The target was large ribosomal subunit protein bL21: MAYAIFEDSGTQFKVEPGDVLEVDLRPVAEGTDTITFDKVLLISGDAGVKIGQPLVSGATVTAKLLGQIKDDKIFVERFTRRKGFHRRVGHRQKYLAIKIEAING

The starting binder was this nanobody, numbered sequentially along its chain: QVQLVESGGGLVRTGGSLRLSCAASGSGAHISIAKWYRQAPGLQREWIATISDGDDVTYASSVEGRFTGSRENEETVYLYLNNLEPEDTAVYYCEVIDLREKDEYWGQGTQVTVSS

This is the structural model for those sequences.
């Protein structure tokens, strides 16, 4: 059973190929299908365990970019002077959904 | 088993409009994220729009301002094609991601032909 631990945006993820997860937004070029993570802390596979010092040199985790999603909704209040009330306008936290394709290294 | 069908393509004159639909059916059908692509003969597939979970839509620069994506419900999304030009001629495809079931589906495509 192959898995890796990688770090992204201050969060560690334990992943296997086929896993679907959410990561923080980042700039991606228009039409990007794949994201590569190079902060790999550990790889466990048939050949044993590689432990990073702190990173496993040359290791990557590649993932298919599924799309941008909103996980939370935070209403942003909008002040209306005509009524004297505040109305909140929804604001939702955004993430990238990804599917792990491969562990390289 | 989920089945995904694109429809709404056809022949239209330059400046015309079409509405494409992408419908998922079958037990457990659910569209979390929908992506629209197109492919003209002999060219690479081109991403054109993503309808995100929560109804936000992003567009490729080549179609922004002319195309509008929308979600009808969790099983159907649309792509409105406005001010069509001959270079918009292509087969249009929908890719659907179901994040609940970790499944991905592609439709068979719908042909859009824009005449001069």
């Amino acid at each position: 059973m192959a898995y890796a631990i990688f770090e992204d945006s201050g969060t560690q993820f334990k992943v296997e190929p086929g896993d679907v997860l959410e990561v923080d937004l980042r700039p991606v070029a228009e039409g990007t299908d794949t994201i590569t993570f190079d902060k790999v802390l550990l790889i466990s596979g048939d050949a044993g365990v590689k432990i990073g010092q702190p990173l496993v040199s040359g290791a990557t985790v590649t993932a298919k970019l599924l799309g941008q999603i909103k996980d939370d909704k935070i209403f942003v209040e909008r002040f209306t002077r005509r009524k004297g009330f505040h109305r909140r306008v929804g604001h939702r936290q955004k993430y990238l959904a990804i599917k792990i394709e491969a562990i390289n290294g | 088993q989920v089945q995904l069908v694109e429809s709404g393509g056809g022949l239209v004159r330059t400046g015309g409009s079409l509405r494409l639909s992408c419908a998922a059916s079958g037990s457990g059908a659910h569209i979390s994220i929908a992506k629209w692509y197109r492919q003209a003969p002999g060219l690479q597939r081109e991403w054109i729009a993503t309808i995100s979970d929560g109804d936000d839509v992003t567009y490729a620069s080549s179609v922004e301002g002319r195309f509008t994506g929308s979600r009808e419900n969790e099983e159907t999304v649309y792509l409105y094609l406005n001010n069509l030009e001959p270079e918009d001629t292509a087969v249009y495809y929908c890719e659907v991601i179901d994040l609940r079931e970790k499944d991905e589906y592609w439709g068979q495509g719908t042909q859009v032909t824009v005449s001069s």

Every structure and binding effect here was computed rather than measured.

For this binder, the first mutation, D56Y in CDR2, was predicted to be roughly binding-neutral. The aspartate had formed a salt bridge with target K94, whereas the tyrosine lay against target Q68 and hydrogen-bonded to it. One interaction apparently paid for the other. The starting sequence remained our baseline, the design to beat.

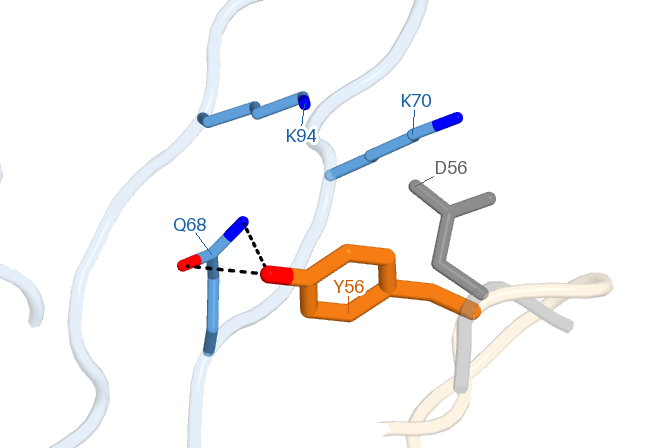
D56Y near target Q68, K70 and K94, with the old side chain gray, the new one orange and target residues blue. These views use one predicted model apiece and draw its polar contacts as dashes; only those that persist from model to model count as bonds in the text.

I33L in CDR1 with L99M in CDR3 made the nanobody a tighter binder, by prediction. Leucine kept isoleucine's contacts with target L66, G67 and I69. The longer, flexible methionine still touched target I69 and A97 but also reached V20, L21 and E22.

The pose shifted too. Binder D53, K102 and E104 gained salt bridges to target R92, E22 and K99, respectively. Binder K35 lost its packing against target L66 and its bond to the L65 backbone, and binder W47 left target E30. The wider coverage may explain the gain, though neither mutation was tested alone. Both entered the baseline.

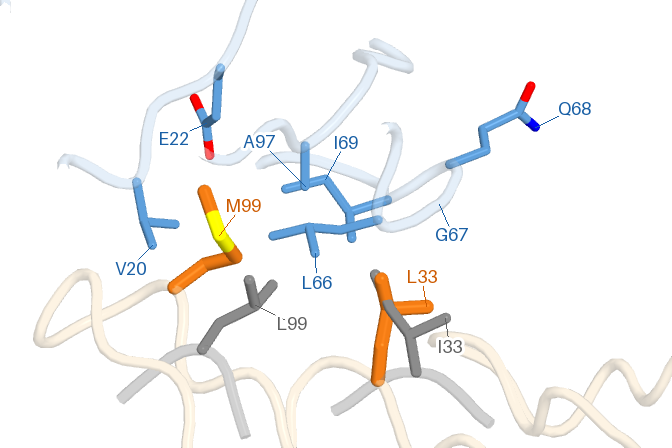
L99M and I33L among target V20, E22, L66, G67, Q68, I69 and A97.

Then came K35R in CDR1: predicted binding went up against the baseline. Arginine kept the hydrogen bond to the backbone of target L66 and restored packing on that residue, while binder Y37 gained a hydrogen bond to target K64. Such gains presumably outweighed placing arginine near the positive K64 and losing the bridge from binder K102 to target E22. R35 was carried forward.

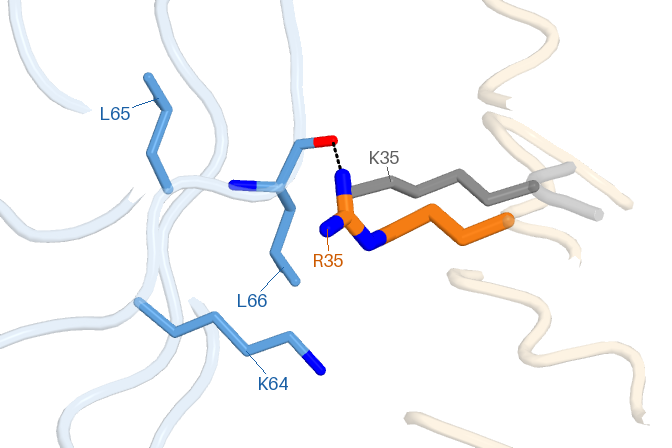
K35R beside target K64, L65 and L66.

Looking at S52N in CDR2 with E104D in CDR3, the computed verdict was favorable. Serine had only grazed target Q68; asparagine rested against it and hydrogen-bonded to its backbone, as did the backbone of binder D53. The shorter acid at 104 kept the salt bridge with target K99. The fit around Q68 was a plausible cause, but the mutations came together, and both were kept.

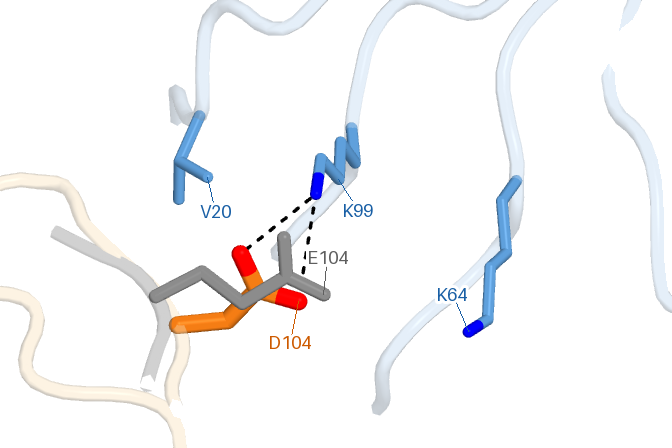
E104D with target V20, K64 and K99.

Next was L33F in CDR1 with E95Y in CDR3. The predicted call: greatly reduced binding. Leucine had sat against target L66, G67 and I69, and glutamate had paired with target K64. The variant could not be placed reliably, so crowding by a ring and loss of the charge pair were only possible explanations. The baseline stood.

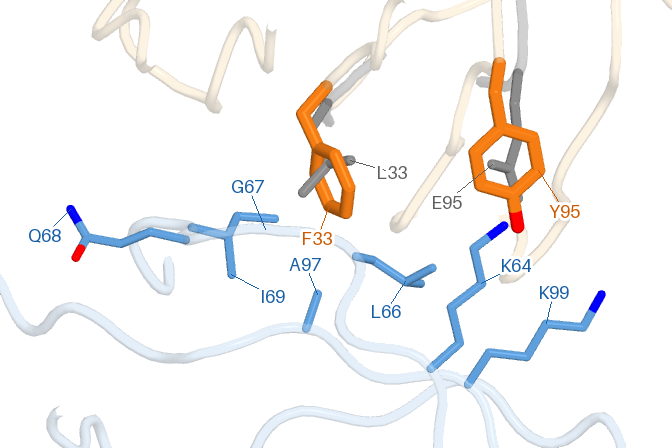
L33F and E95Y with target K64, L66, G67, Q68, I69, A97 and K99.

The S32T variant, in CDR1, roughly kept its predicted affinity. Serine had made no lasting contact, and threonine, with its extra methyl group, touched target I69. That small addition seemed to count for little, and it was not retained.

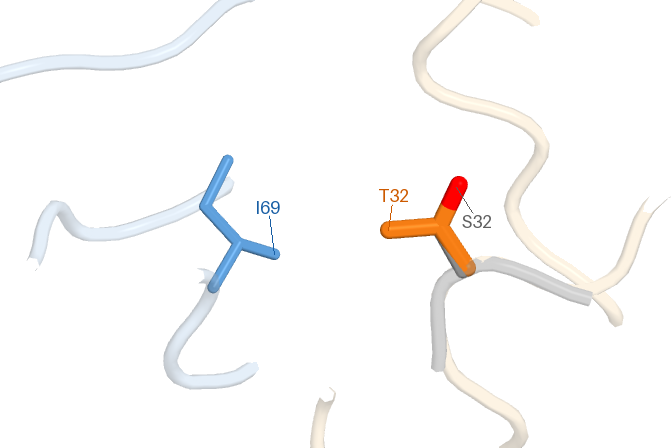
S32T beside target I69.

For this binder, G54M in CDR2 with I97V in CDR3 was predicted to help binding. Glycine had offered no steady contact, but methionine stretched across target Q68, I69, K70 and K94. Even lysines have greasy stems that suit such a side chain. Valine preserved the contact with target L66, although binder D53 lost its backbone bond to target Q68. The newly covered surface probably contributed, but the mutations were never separated. Both joined the baseline.

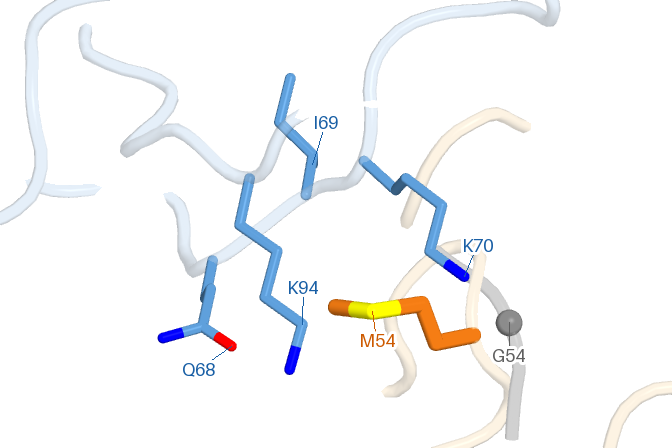
G54M among target Q68, I69, K70 and K94.

S32T, tried on this new baseline, made the modelled binding neither appreciably tighter nor looser. Where serine had no stable partner, threonine merely brushed target I69. Serine stayed.

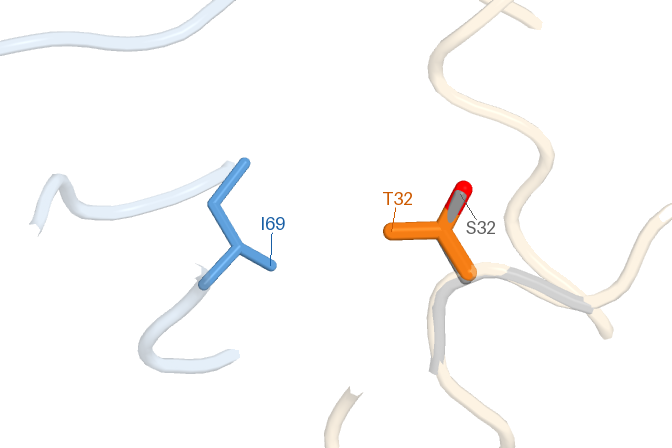
S32T shown with target I69.

Then L33Y on the binder: predicted binding fell far below the baseline. No trustworthy pose emerged. Leucine had nestled against target L66, G67 and I69, and I would infer that this spot could not accommodate a larger, rigid ring with a polar tip. That also fitted the earlier variant containing L33F. Leucine was kept.

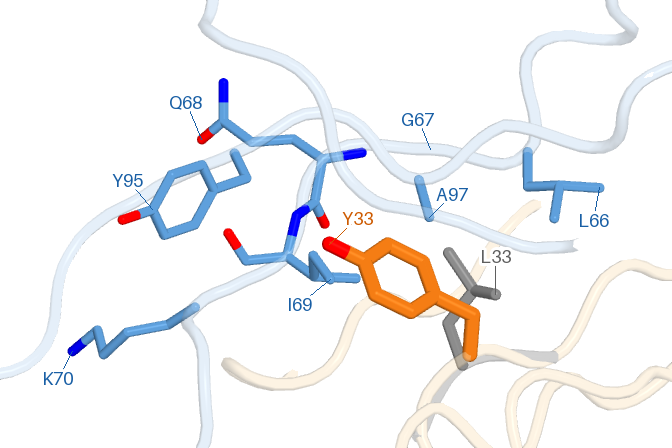
L33Y laid onto the baseline pose, with target L66, G67, Q68, I69, K70, Y95 and A97.

Looking at D53N in CDR2 with K102Y in CDR3, the computed verdict was neutral. Like aspartate, asparagine touched target I69 and K70 and bonded to the K70 backbone, which requires no charge. Tyrosine kept lysine's contact with target V20 and added L21, with no evident net benefit. Neither was adopted.

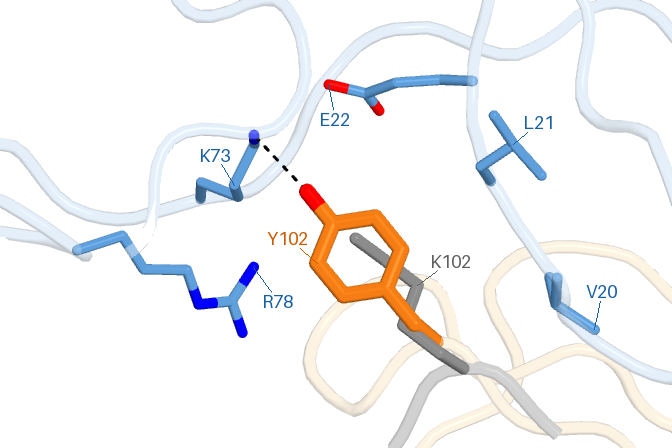
K102Y with target V20, L21, E22, K73 and R78.

Next was H30Y in CDR1. The predicted call: little effect on binding. Histidine had no consistent contact, while tyrosine hydrogen-bonded to target D72. Such a bond may gain little when it replaces bonds to water. The baseline was unchanged.

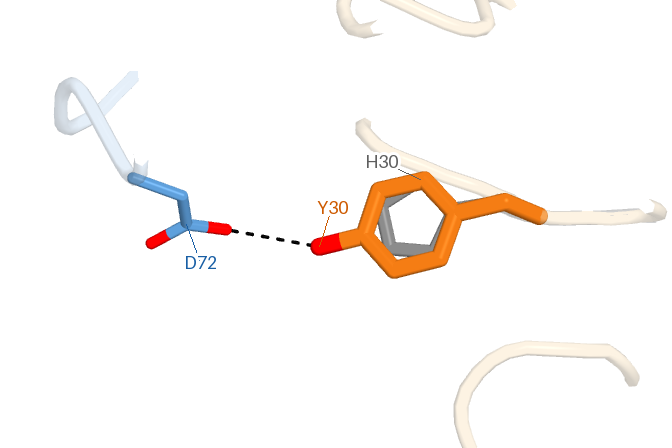
H30Y beside target D72.

The variant combining L33F and V97F suffered a large loss of predicted affinity. Both original side chains had leaned on target L66, and the variant had no dependable pose. Two rings around the same leucine may have been too bulky, although the ring at binder position 33 might have sufficed. Both were dropped.

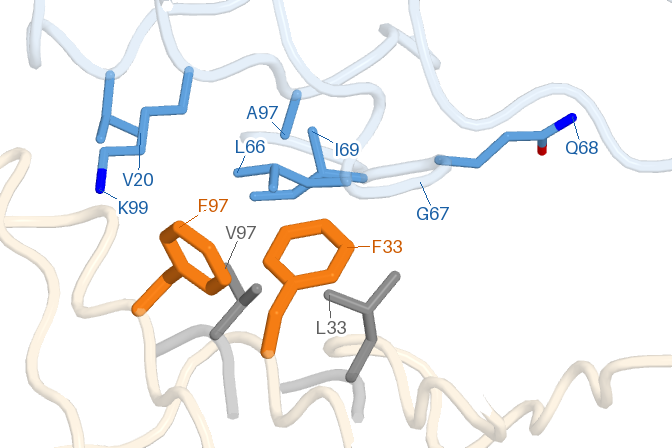
L33F and V97F with target V20, L66, G67, Q68, I69, A97 and K99.

For this binder, R35K in CDR1 with D103R in CDR3 was computed to be about binding-neutral. Here lysine matched arginine, bonding to the backbones of target L65 and L66 and packing against L66, without the close approach to K64. Either residue at binder position 103 only skimmed target V20. Arginine's earlier advantage may therefore have depended on its surroundings. The baseline held.

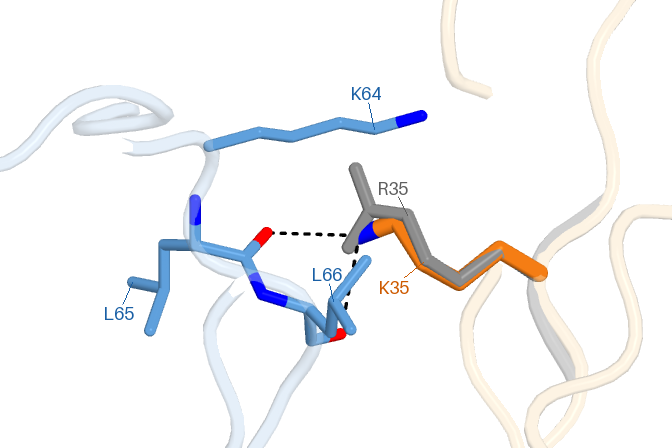
R35K beside target K64, L65 and L66.

N52Y with D53T, both in CDR2, made the nanobody a far looser binder, by prediction. Asparagine and aspartate had bonded to the backbones of target Q68 and K70, respectively. A bulky ring and a branched threonine might have spoiled that close fit, but without a credible pose I could blame neither individually. Both were discarded.

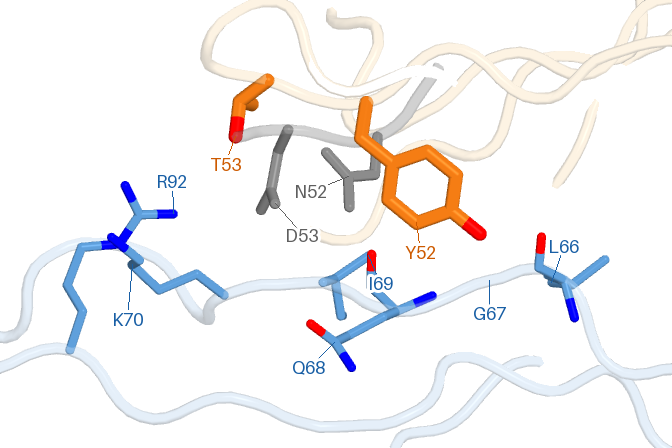
D53T and N52Y laid onto the baseline pose, with target L66, G67, Q68, I69, K70 and R92.

Then D55G in CDR2 with D103R in CDR3: predicted binding stayed essentially flat. Binder position 55 had no steady contact before or after, and 103 again just grazed target V20. Both seemed peripheral, and neither mutation was kept.

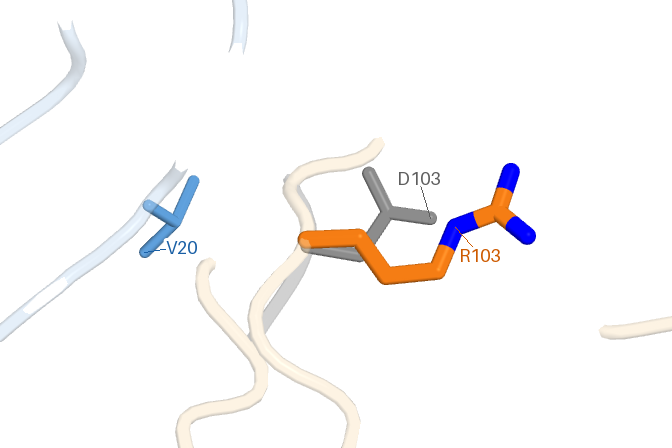
D103R near target V20.

Looking at R35K with D104S, the computed verdict was unfavorable. Lysine again preserved the contacts with target L65 and L66, but serine replaced aspartate's packing and salt bridge to target K99 with just a hydrogen bond. Since R35K had been tolerated alongside D103R, the lost charge pair was the likelier cause. The baseline stayed.

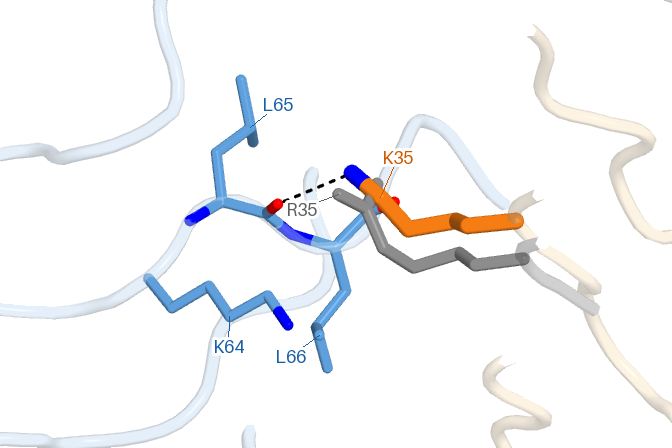
R35K shown with target K64, L65 and L66.

Next was K102Y alone. The predicted call: sharply reduced binding. Lysine had lain against target V20, and the variant found no convincing placement. Yet this same tyrosine had been tolerated together with D53N, a difference the contacts did not explain. Lysine remained.

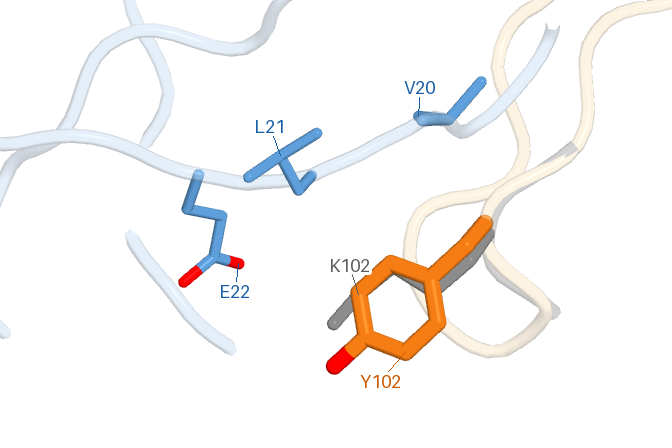
K102Y laid onto the baseline pose, with target V20, L21 and E22.

The variant with R100V and K102V, both in CDR3, lost a great deal of predicted affinity. Binder position 100 had no steady contact either way, and valine at 102 still touched target V20. Binder M99 lost target A97, while binder D104 gained target V20. These small shifts hardly explained so large a drop, though removing two positive charges may have mattered. Neither mutation was retained.

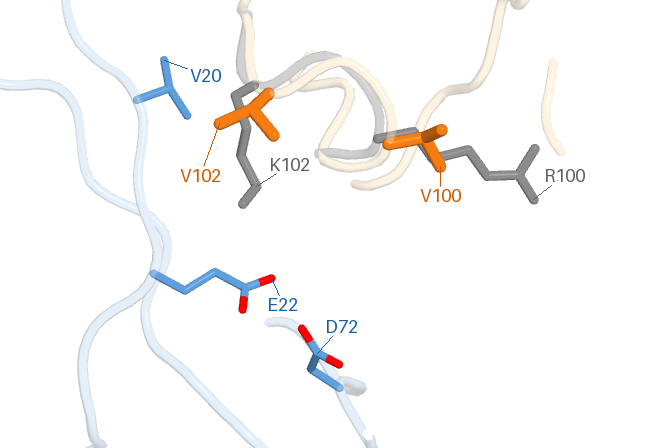
K102V and R100V with target V20, E22 and D72.

The best design overall therefore carried I33L, K35R, S52N, G54M, I97V, L99M and E104D. It was predicted to bind far better than the start, with a confidently modelled interface.

Its sequence was: QVQLVESGGGLVRTGGSLRLSCAASGSGAHISLARWYRQAPGLQREWIATINDMDDVTYASSVEGRFTGSRENEETVYLYLNNLEPEDTAVYYCEVVDMREKDDYWGQGTQVTVSS

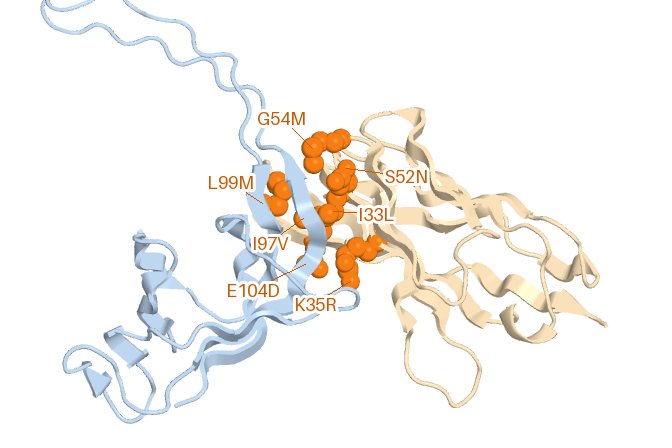
The whole final complex, with the target pale blue, the binder pale orange and side chains that differ from the start as orange spheres.

So what did this target want? The predictions favored nonaromatic, hydrophobic side chains over its strands: the binder's L33 and V97 around target L66, M54 across target Q68 to K70 and K94, and M99 spanning target V20 to E22, I69 and A97. They also favored hydrogen bonds to the target backbone, from arginine or possibly lysine at binder position 35, asparagine at 52, and aspartate or possibly asparagine at 53. Binder acids at 95 and 104 paired with target K64 and K99, with framework Y37 also bonding to K64.

Extra contacts from binder positions 30 and 32, or a swapped one at 56, bought little. The predictions argued against aromatic rings at 33 and, less certainly because those mutations came in pairs, against rings at 52 or 97 and removal of the acids at 95 or 104. At binder position 102, they made lysine the safest choice.